Q: What surface of the bacterial tRNA-modification protein TsaE does this minibinder cover?

Target sequence: MTEWIYQLANDQATESLGRAVALACQGQGIFYLQGQLGAGKTTFARGFIQALGHQGRVKSPTYTLVEPYLLAQSSVYHFDLYRLNDPEELDFLGIRDYLAYPPFVFLIEWPEKGGLYLPRADICLQLSYHEMTARRCTLMANSDQGQKIMQCFLSEYDNVNLI

Starting binder sequence: QNEEEISEEQLERLFSIQYKLLLLLRDPSGLTKEAVDALEKAFNDVESNDNDNGDDAVARRRRRAKPIAYKNIRKLIKKLRKKLSQ

Folding the sequences together gives this model.
């Protein structure tokens, strides 16, 4: 199985999913965060980044397109490509150079803006609205590393929200 | 102010400079020699004050990440100066 669907009742559930995926990835992975504005991409990223040891606010990197979180376990690069003008701008942000120095995590919001200039994801998340306050998250493993992350995640995560 | 807090501020400055240079590349209506010179001076000030010297994993990650940011900023400056010479 390469696809898992979760029902998320509120923002706290979305953050908890981010925490669980972060703990499962052990500081290594490339994650595409897809979904409409307000669907929970940044909420997921906040839970993820805080689970890896960041103590502070997490907001979408509106002004820099990328925000680094250089943590004890890993280097986390949070991208928000919503305002990316041209995919080749990613070359000037150094995305490919950071790939040379594991361990790393890439959390990429709006990855469709980056086209061929993005590294392939290990895991894709699709967040969507479900009713007014709930969200639905589809997790898809897209690589051997993504499958390993999901195996660890499924062994630890309480699947009460799985549908 | 401690060394970690100063290093975090320096990294934030680097990424801010990077974004401002990218904005000039997107919309060259504000592209002047003076604008590029000012951003290059700000970059040189940050680079000349680089003082990451800890043994912990966070310090090592900063020492790895900063040279990458330096290289990318230099690429942007070079590209912008080439546009100015057209």
């Amino acid at each position: 199985m390469t696809e898992w669907i979760y029902q998320l009742a509120n923002d706290q559930a979305t953050e908890s999913l981010g925490r669980a995926v972060a703990l499962a990835c052990q500081g290594q992975g490339i994650f595409y965060l897809q979904g409409q504005l307000g669907a929970g991409k940044t909420t997921f990223a906040r839970g993820f980044i805080q689970a890896l040891g960041h103590q502070g606010r997490v907001k979408s990197p509106t002004y820099t397109l990328v925000e680094p979180y250089l943590l004890a376990q890993s280097s986390v690069y949070h991208f928000d490509l919503y305002r990316l003008n041209d995919p080749e701008e990613l070359d000037f942000l150094g995305i490919r150079d950071y790939l040379a120095y594991p361990p790393f995590v890439f959390l990429i919001e709006w990855p469709e803006k980056g086209g061929l200039y993005l590294p392939r994801a290990d895991i894709c998340l699709q967040l969507s609205y479900h009713e007014m306050t709930a969200r639905r998250c589809t997790l898809m493993a897209n690589s051997d590393q993504g499958q390993k992350i999901m195996q660890c995640f499924l062994s630890e995560y309480d699947n009460v929200n799985l549908i | 102010q401690n060394e970690e807090e100063i290093s975090e501020e320096q990294l934030e400055r680097l990424f801010s400079i990077q974004y401002k240079l990218l904005l000039l590349l997107r919309d060259p209506s504000g592209l002047t020699k003076e604008a590029v010179d000012a951003l290059e001076k700000a970059f040189n000030d940050v680079e000349s004050n680089d003082n990451d010297n800890g043994d912990d994993a966070v310090a090592r990650r900063r020492r790895r990440a900063k040279p990458i940011a330096y290289k990318n900023i230099r690429k942007l400056i070079k590209k912008l100066r080439k546009k100015l010479s057209q």

A: It covers strands and loops from Y63 to Y77 of the target, and a neighboring, partly helical stretch from R83 to P103. Exposed hydrophobic residues such as L70, F92 and Y98 lie beside the acidic E89 and D97, and the binder meets them with its first and third helices. All structures and binding effects here come from computation, not experiment.

Q: Each variant builds on the parent, the best design so far. What does R61K do in the binder's third helix?

A: R61 lies against the target's L70, S74 and S75 and hydrogen-bonds to the backbone of L71, A72 and Q73. The change is expected to reduce affinity. Lysine keeps the L71 and A72 bonds but misses Q73, perhaps because its amine spans less of the loop than arginine's guanidinium.

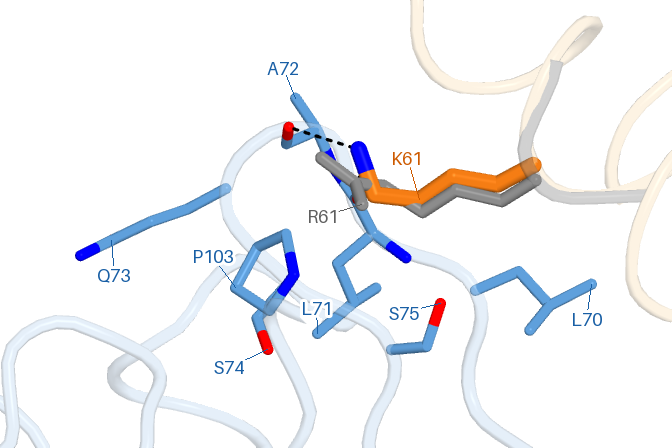
R61K beside target residues L70 to S75, with the old side chain gray, the new one orange and the target's residues blue. Each close-up shows one of several predicted models, with close polar atoms joined by dashes; the text follows the consensus of the predictions, so the two can differ.

Q: And R61P+K79F?

A: Besides R61, this replaces K79, a third-helix residue that grazes the target's F92. Predicted binding is greatly reduced. F79 rests on F92, but P61 makes no lasting contact. Proline cannot donate hydrogen bonds and may distort the helix, though the two changes are not separated.

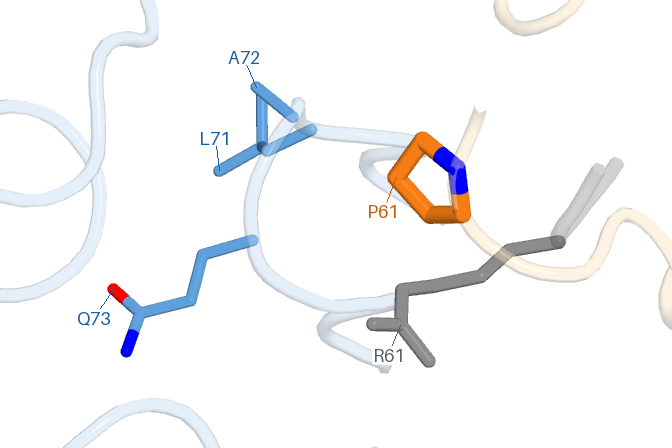
R61P near target residues L71, A72 and Q73, with the old binder superimposed on the new pose.

Q: What about I68H+K71V, in the same helix?

A: I68 sits against the target's D97, Y98 and Y101, and K71 forms a salt bridge with D97. The pair is predicted to be strongly deleterious. Histidine loses Y98 and valine leaves the target altogether, so lost packing, lost charge pairing or both could be responsible.

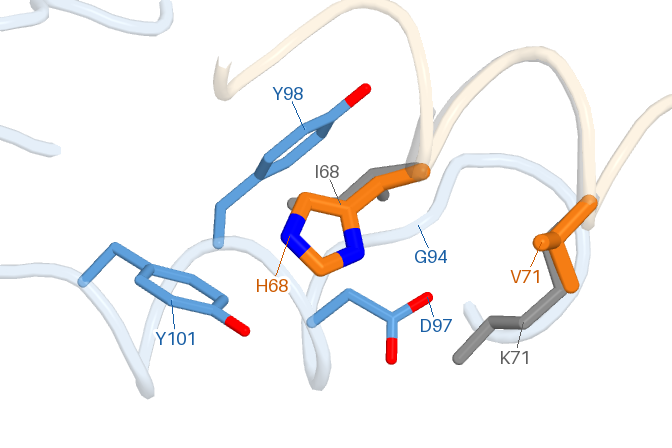
I68H+K71V with target residues D97, Y98 and Y101.

Q: How does L22H+R64G fare?

A: L22, in the first helix, touches the target's E89, while R64, in the third, leans on Y101. This variant is expected to hurt. H22 hydrogen-bonds to E89 and touches L93, but glycine gives up Y101 and may loosen the helix. The binder's Q18 also slips off L93.

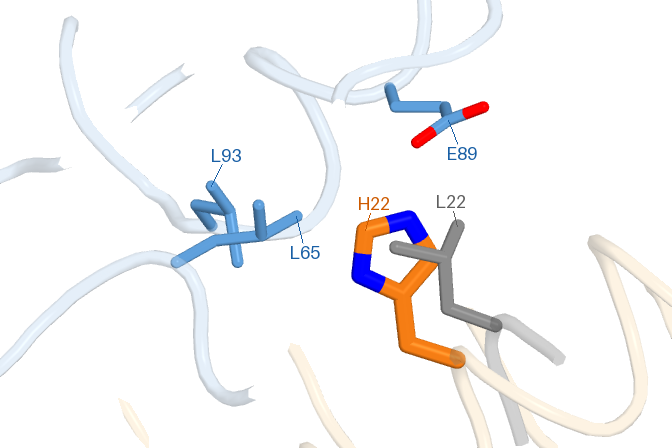
L22H with target residues L65, E89 and L93.

Q: What happens with R26W+R62K?

A: The first helix's R26 forms a salt bridge with the target's E89, touches N85 and hydrogen-bonds to the R83 backbone. R62 rests on L70. Predicted binding is reduced. K62 still reaches L70, while W26 adds contact with L65 and hydrogen-bonds to E89. That neutral bond may be a poor substitute for the salt bridge, although R62K could contribute.

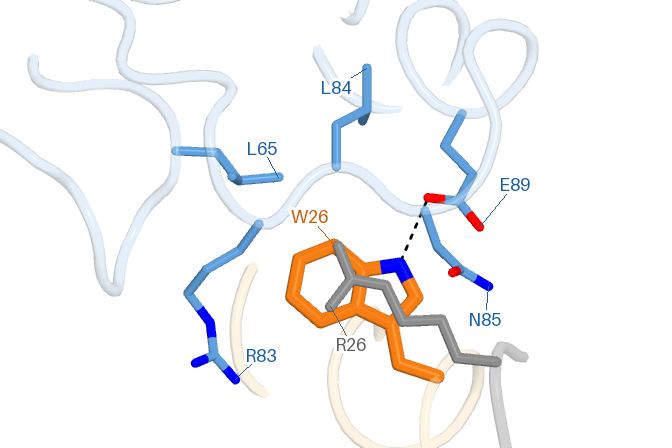
R26W among target residues L65, R83, N85 and E89.

Q: And L22H+K75L?

A: L22 lies by the target's E89, and the third helix's K75 lies against F92. Together the changes are predicted to be highly damaging. H22 again bonds to E89, and it touches L65, but L75 has no stable partner. Leucine, though more hydrophobic, may lack lysine's reach to the ring; neither change is seen alone.

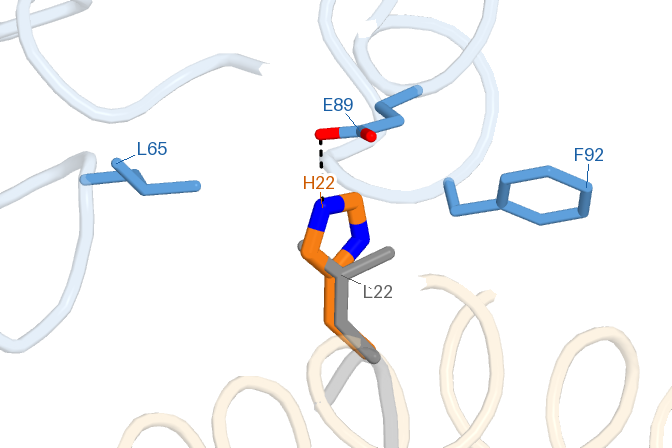
L22H with target residues L65, E89 and F92.

Q: What does I68N do?

A: It replaces the isoleucine nestled against the target's D97, Y98 and Y101, and is expected to reduce affinity sharply. Asparagine loses Y101, and the binder's N72 comes off F92. Along with the histidine variant, this suggests that the tyrosines favor a nonpolar neighbor.

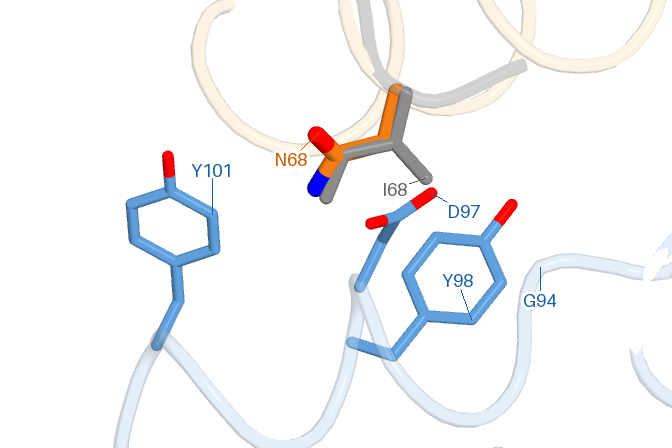
I68N with target residues D97, Y98 and Y101.

Q: What about L11A, in the first helix?

A: L11 covers the target's P68 and L70. The change is predicted to be severely deleterious. Alanine reaches neither residue, probably leaving this hydrophobic patch poorly buried.

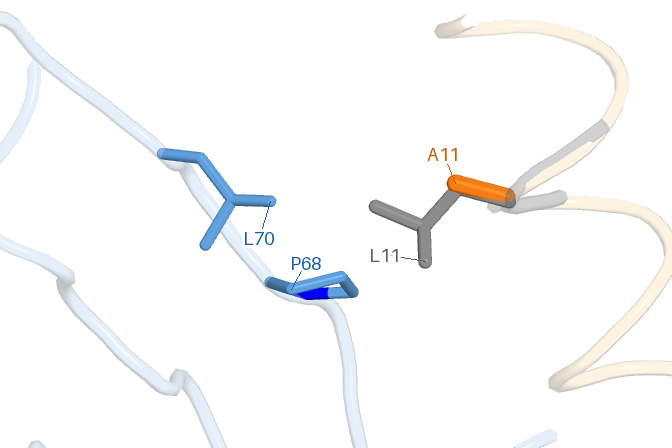
L11A opposite target residues P68 and L70.

Q: How does L22Y+K71R compare?

A: Both old residues meet target acids, L22 touching E89 and K71 pairing with D97. The combination is expected to hurt. R71 keeps the salt bridge, and Y22 touches L65 and hydrogen-bonds to E89, so the contacts offer no clear explanation. Polar rings may fit position 22 poorly, but each comes with a second change.

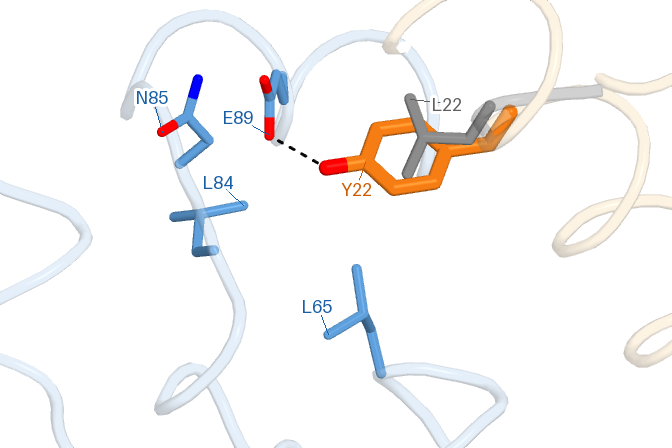
L22Y near target residues L65, N85 and E89.

Q: And Y19A?

A: Y19, in the first helix, spreads over the target's Y63, T64 and L65. Predicted binding is improved, and this variant becomes the parent. Alanine keeps only T64, and the binder's R26 loses its bond to the R83 backbone. Those losses do not explain the gain; possibly the bulky ring crowds the loop.

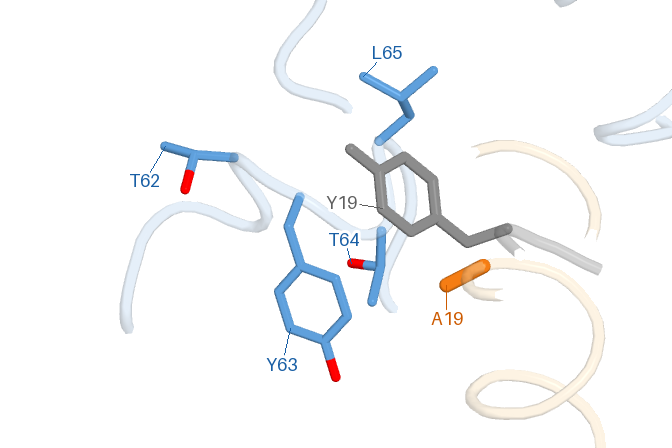
Y19A facing target residues Y63, T64 and L65.

Q: What does E12Q+A65V do?

A: The first helix's E12 starts out near the target's like-charged E67 but has no firm contact in this parent. A65, in the third helix, only brushes L70, Y77 and Y98. The pair is expected to enhance affinity, and both changes are carried forward. V65 settles against L70 and Y98, Q12 skims E67, and the binder's R26 regains its R83 bond. Filling a hydrophobic gap and removing a negative charge are both plausible causes.

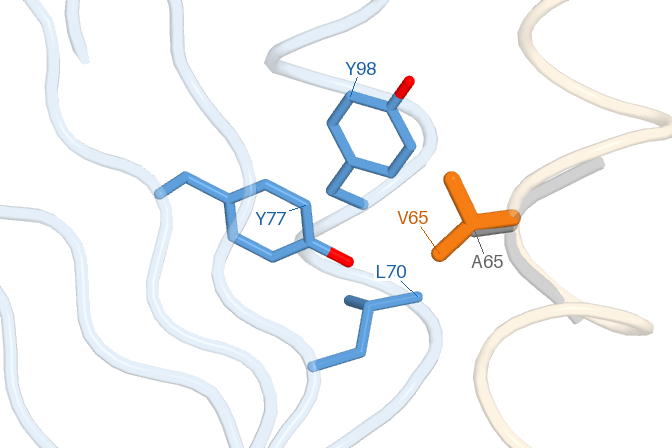
A65V with target residues L70, Y77 and Y98.

Q: What does R61K do in this parent?

A: R61 still grips the target's backbone from L71 to Q73. Here lysine is predicted to be neutral, and the parent stays. It again loses the Q73 bond, but now keeps contact with L70, which may be why the outcome differs.

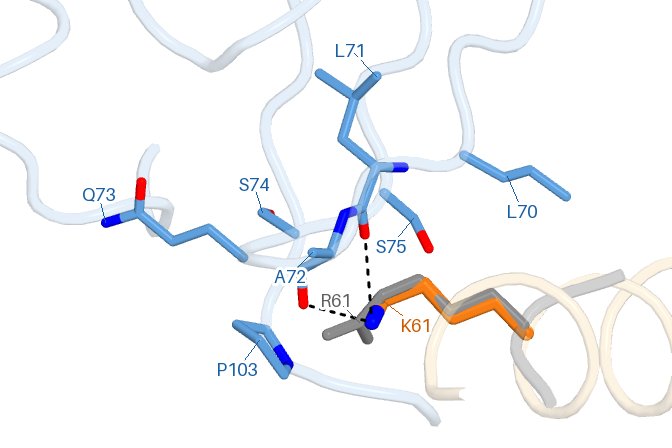
R61K beside target residues L70 to S75.

Q: And K20D+L23Q, in the first helix?

A: Neither old residue has a lasting contact with the target. The variant is predicted to be advantageous and becomes the new parent. D20 hydrogen-bonds to the target's Y63, and both Q23 and A19 lie against that residue, though the binder's R26 loses its R83 bond again. Engaging Y63 probably accounts for the gain, but the credit belongs to the pair.

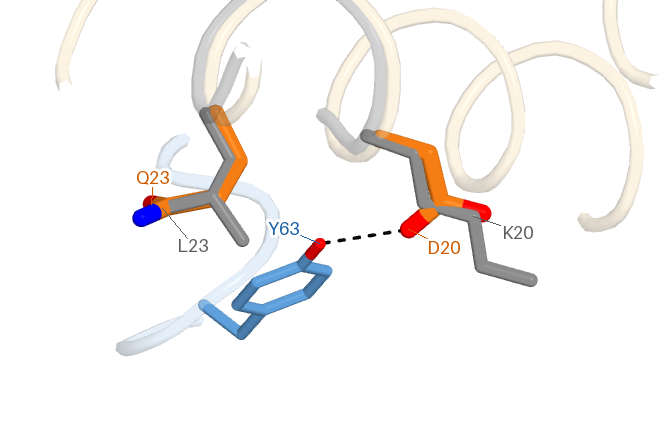
K20D+L23Q around target residue Y63.

Q: What about R61L+V65M?

A: R61 holds the target's loop backbone, and V65 sits on L70 and Y98. Predicted binding is reduced. M65 keeps both neighbors and adds P68, whereas L61 touches only L70. The missing backbone hydrogen bonds are the likelier cause, although methionine may also fit less well.

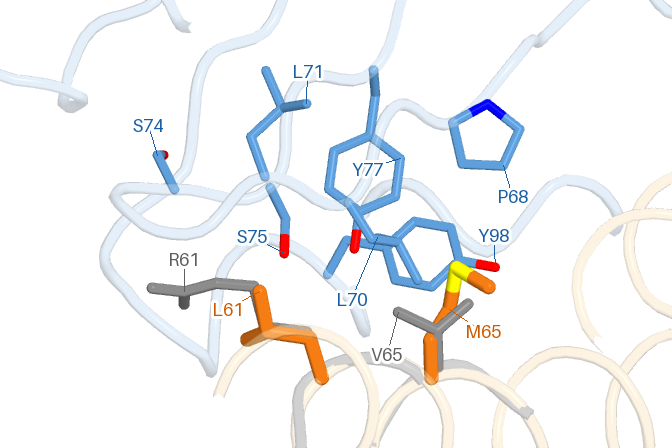
R61L+V65M with target residues P68, L70, S74 and Y98.

Q: How does L25R+R61K fare?

A: L25, in the first helix, rests on the target's F92, and R61 bonds to the loop as before. Predicted binding is essentially unchanged, so neither change is kept. R25 stays on F92 and adds salt bridges to D86 and E88, while K61 misses Q73. Exposed salt bridges may add little, since water solvates those charges well.

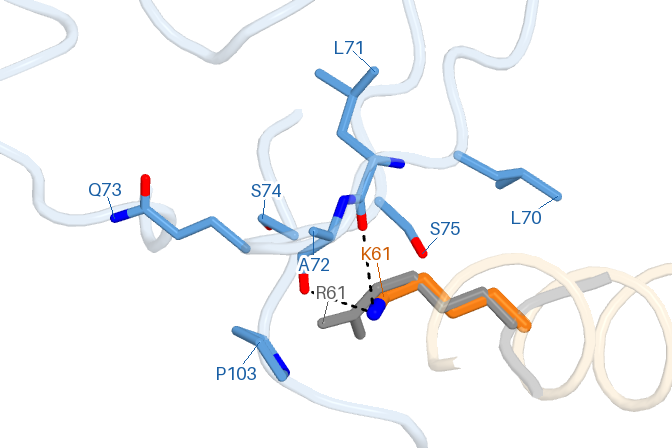
R61K with target residues L70 to S75.

Q: And L11A in the current parent?

A: L11 still covers the target's P68 and L70, and shortening it is expected to reduce affinity, though less steeply than in the starting design. Alanine again reaches neither, suggesting that the contacts gained elsewhere do not replace this one.

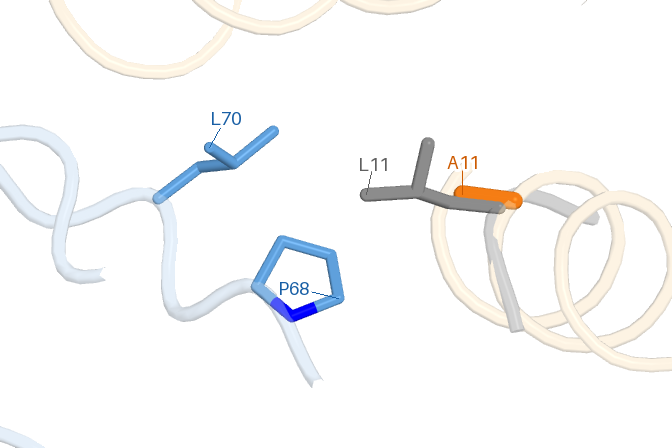
L11A facing target residues P68 and L70.

Q: What about R61K alone in this parent?

A: R61 retains its bonds to the target's L71, A72 and Q73. The change is predicted to be tolerated, without gain, so arginine stays. Lysine bonds to L71 and A72 and touches L70, which appears sufficient in this background.

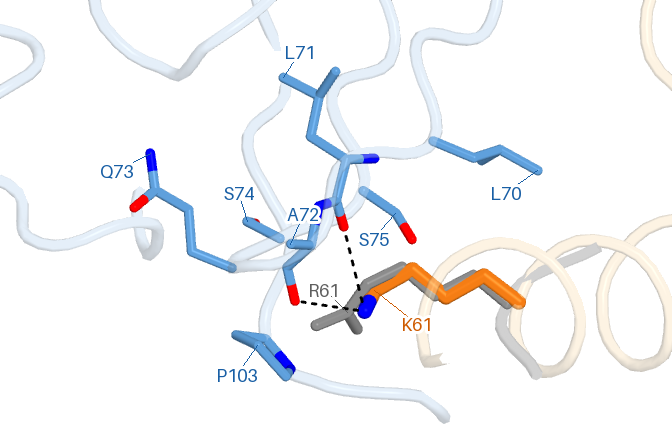
R61K next to target residues L70 to S75.

Q: And R13A?

A: R13, in the first helix, has no persistent contact with the target. The change is predicted to be neutral and is not kept. Alanine makes no contact either, as fits a position outside the interface.

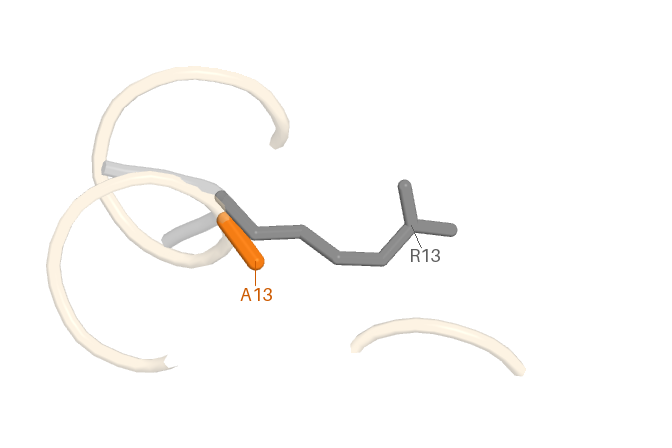
R13A, with no target residue near enough to be drawn.

Q: Which design is best overall?

A: It carries E12Q+Y19A+K20D+L23Q+A65V. Its predicted binding is greatly improved over the start, and its interface is modelled with confidence.

Final binder sequence: QNEEEISEEQLQRLFSIQADLLQLLRDPSGLTKEAVDALEKAFNDVESNDNDNGDDAVARRRRRVKPIAYKNIRKLIKKLRKKLSQ

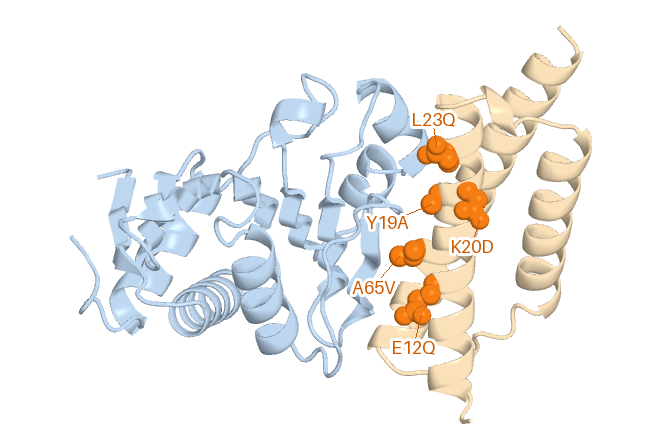
The final complex, with the target pale blue, the binder pale orange and the side chains that differ from the start as orange spheres.

Q: What does this target want from a binder?

A: The predictions favor nonpolar side chains on its hydrophobic patches. The clearest cases are the binder's L11 on the target's P68 and L70, and I68 against Y98 and Y101. Valine at 65 also appears to suit L70 and Y98, though it arrives together with glutamine at 12.

Position 61 favors a long hydrogen-bond donor for the target's L71 to Q73 backbone: arginine, or lysine in the improved parents. Near the target's Y63, the predictions favor a small residue at 19, with the polar pair D20 and Q23. Paired changes suggest, less firmly, keeping positive charges at 26 and 71 for the target's E89 and D97, leucine at 22, and lysine at 75 against F92.

They argue against shrinking L11, making 68 polar, keeping tyrosine at 19 or removing the donor at 61. An added hydrogen bond or salt bridge does not by itself ensure better predicted binding.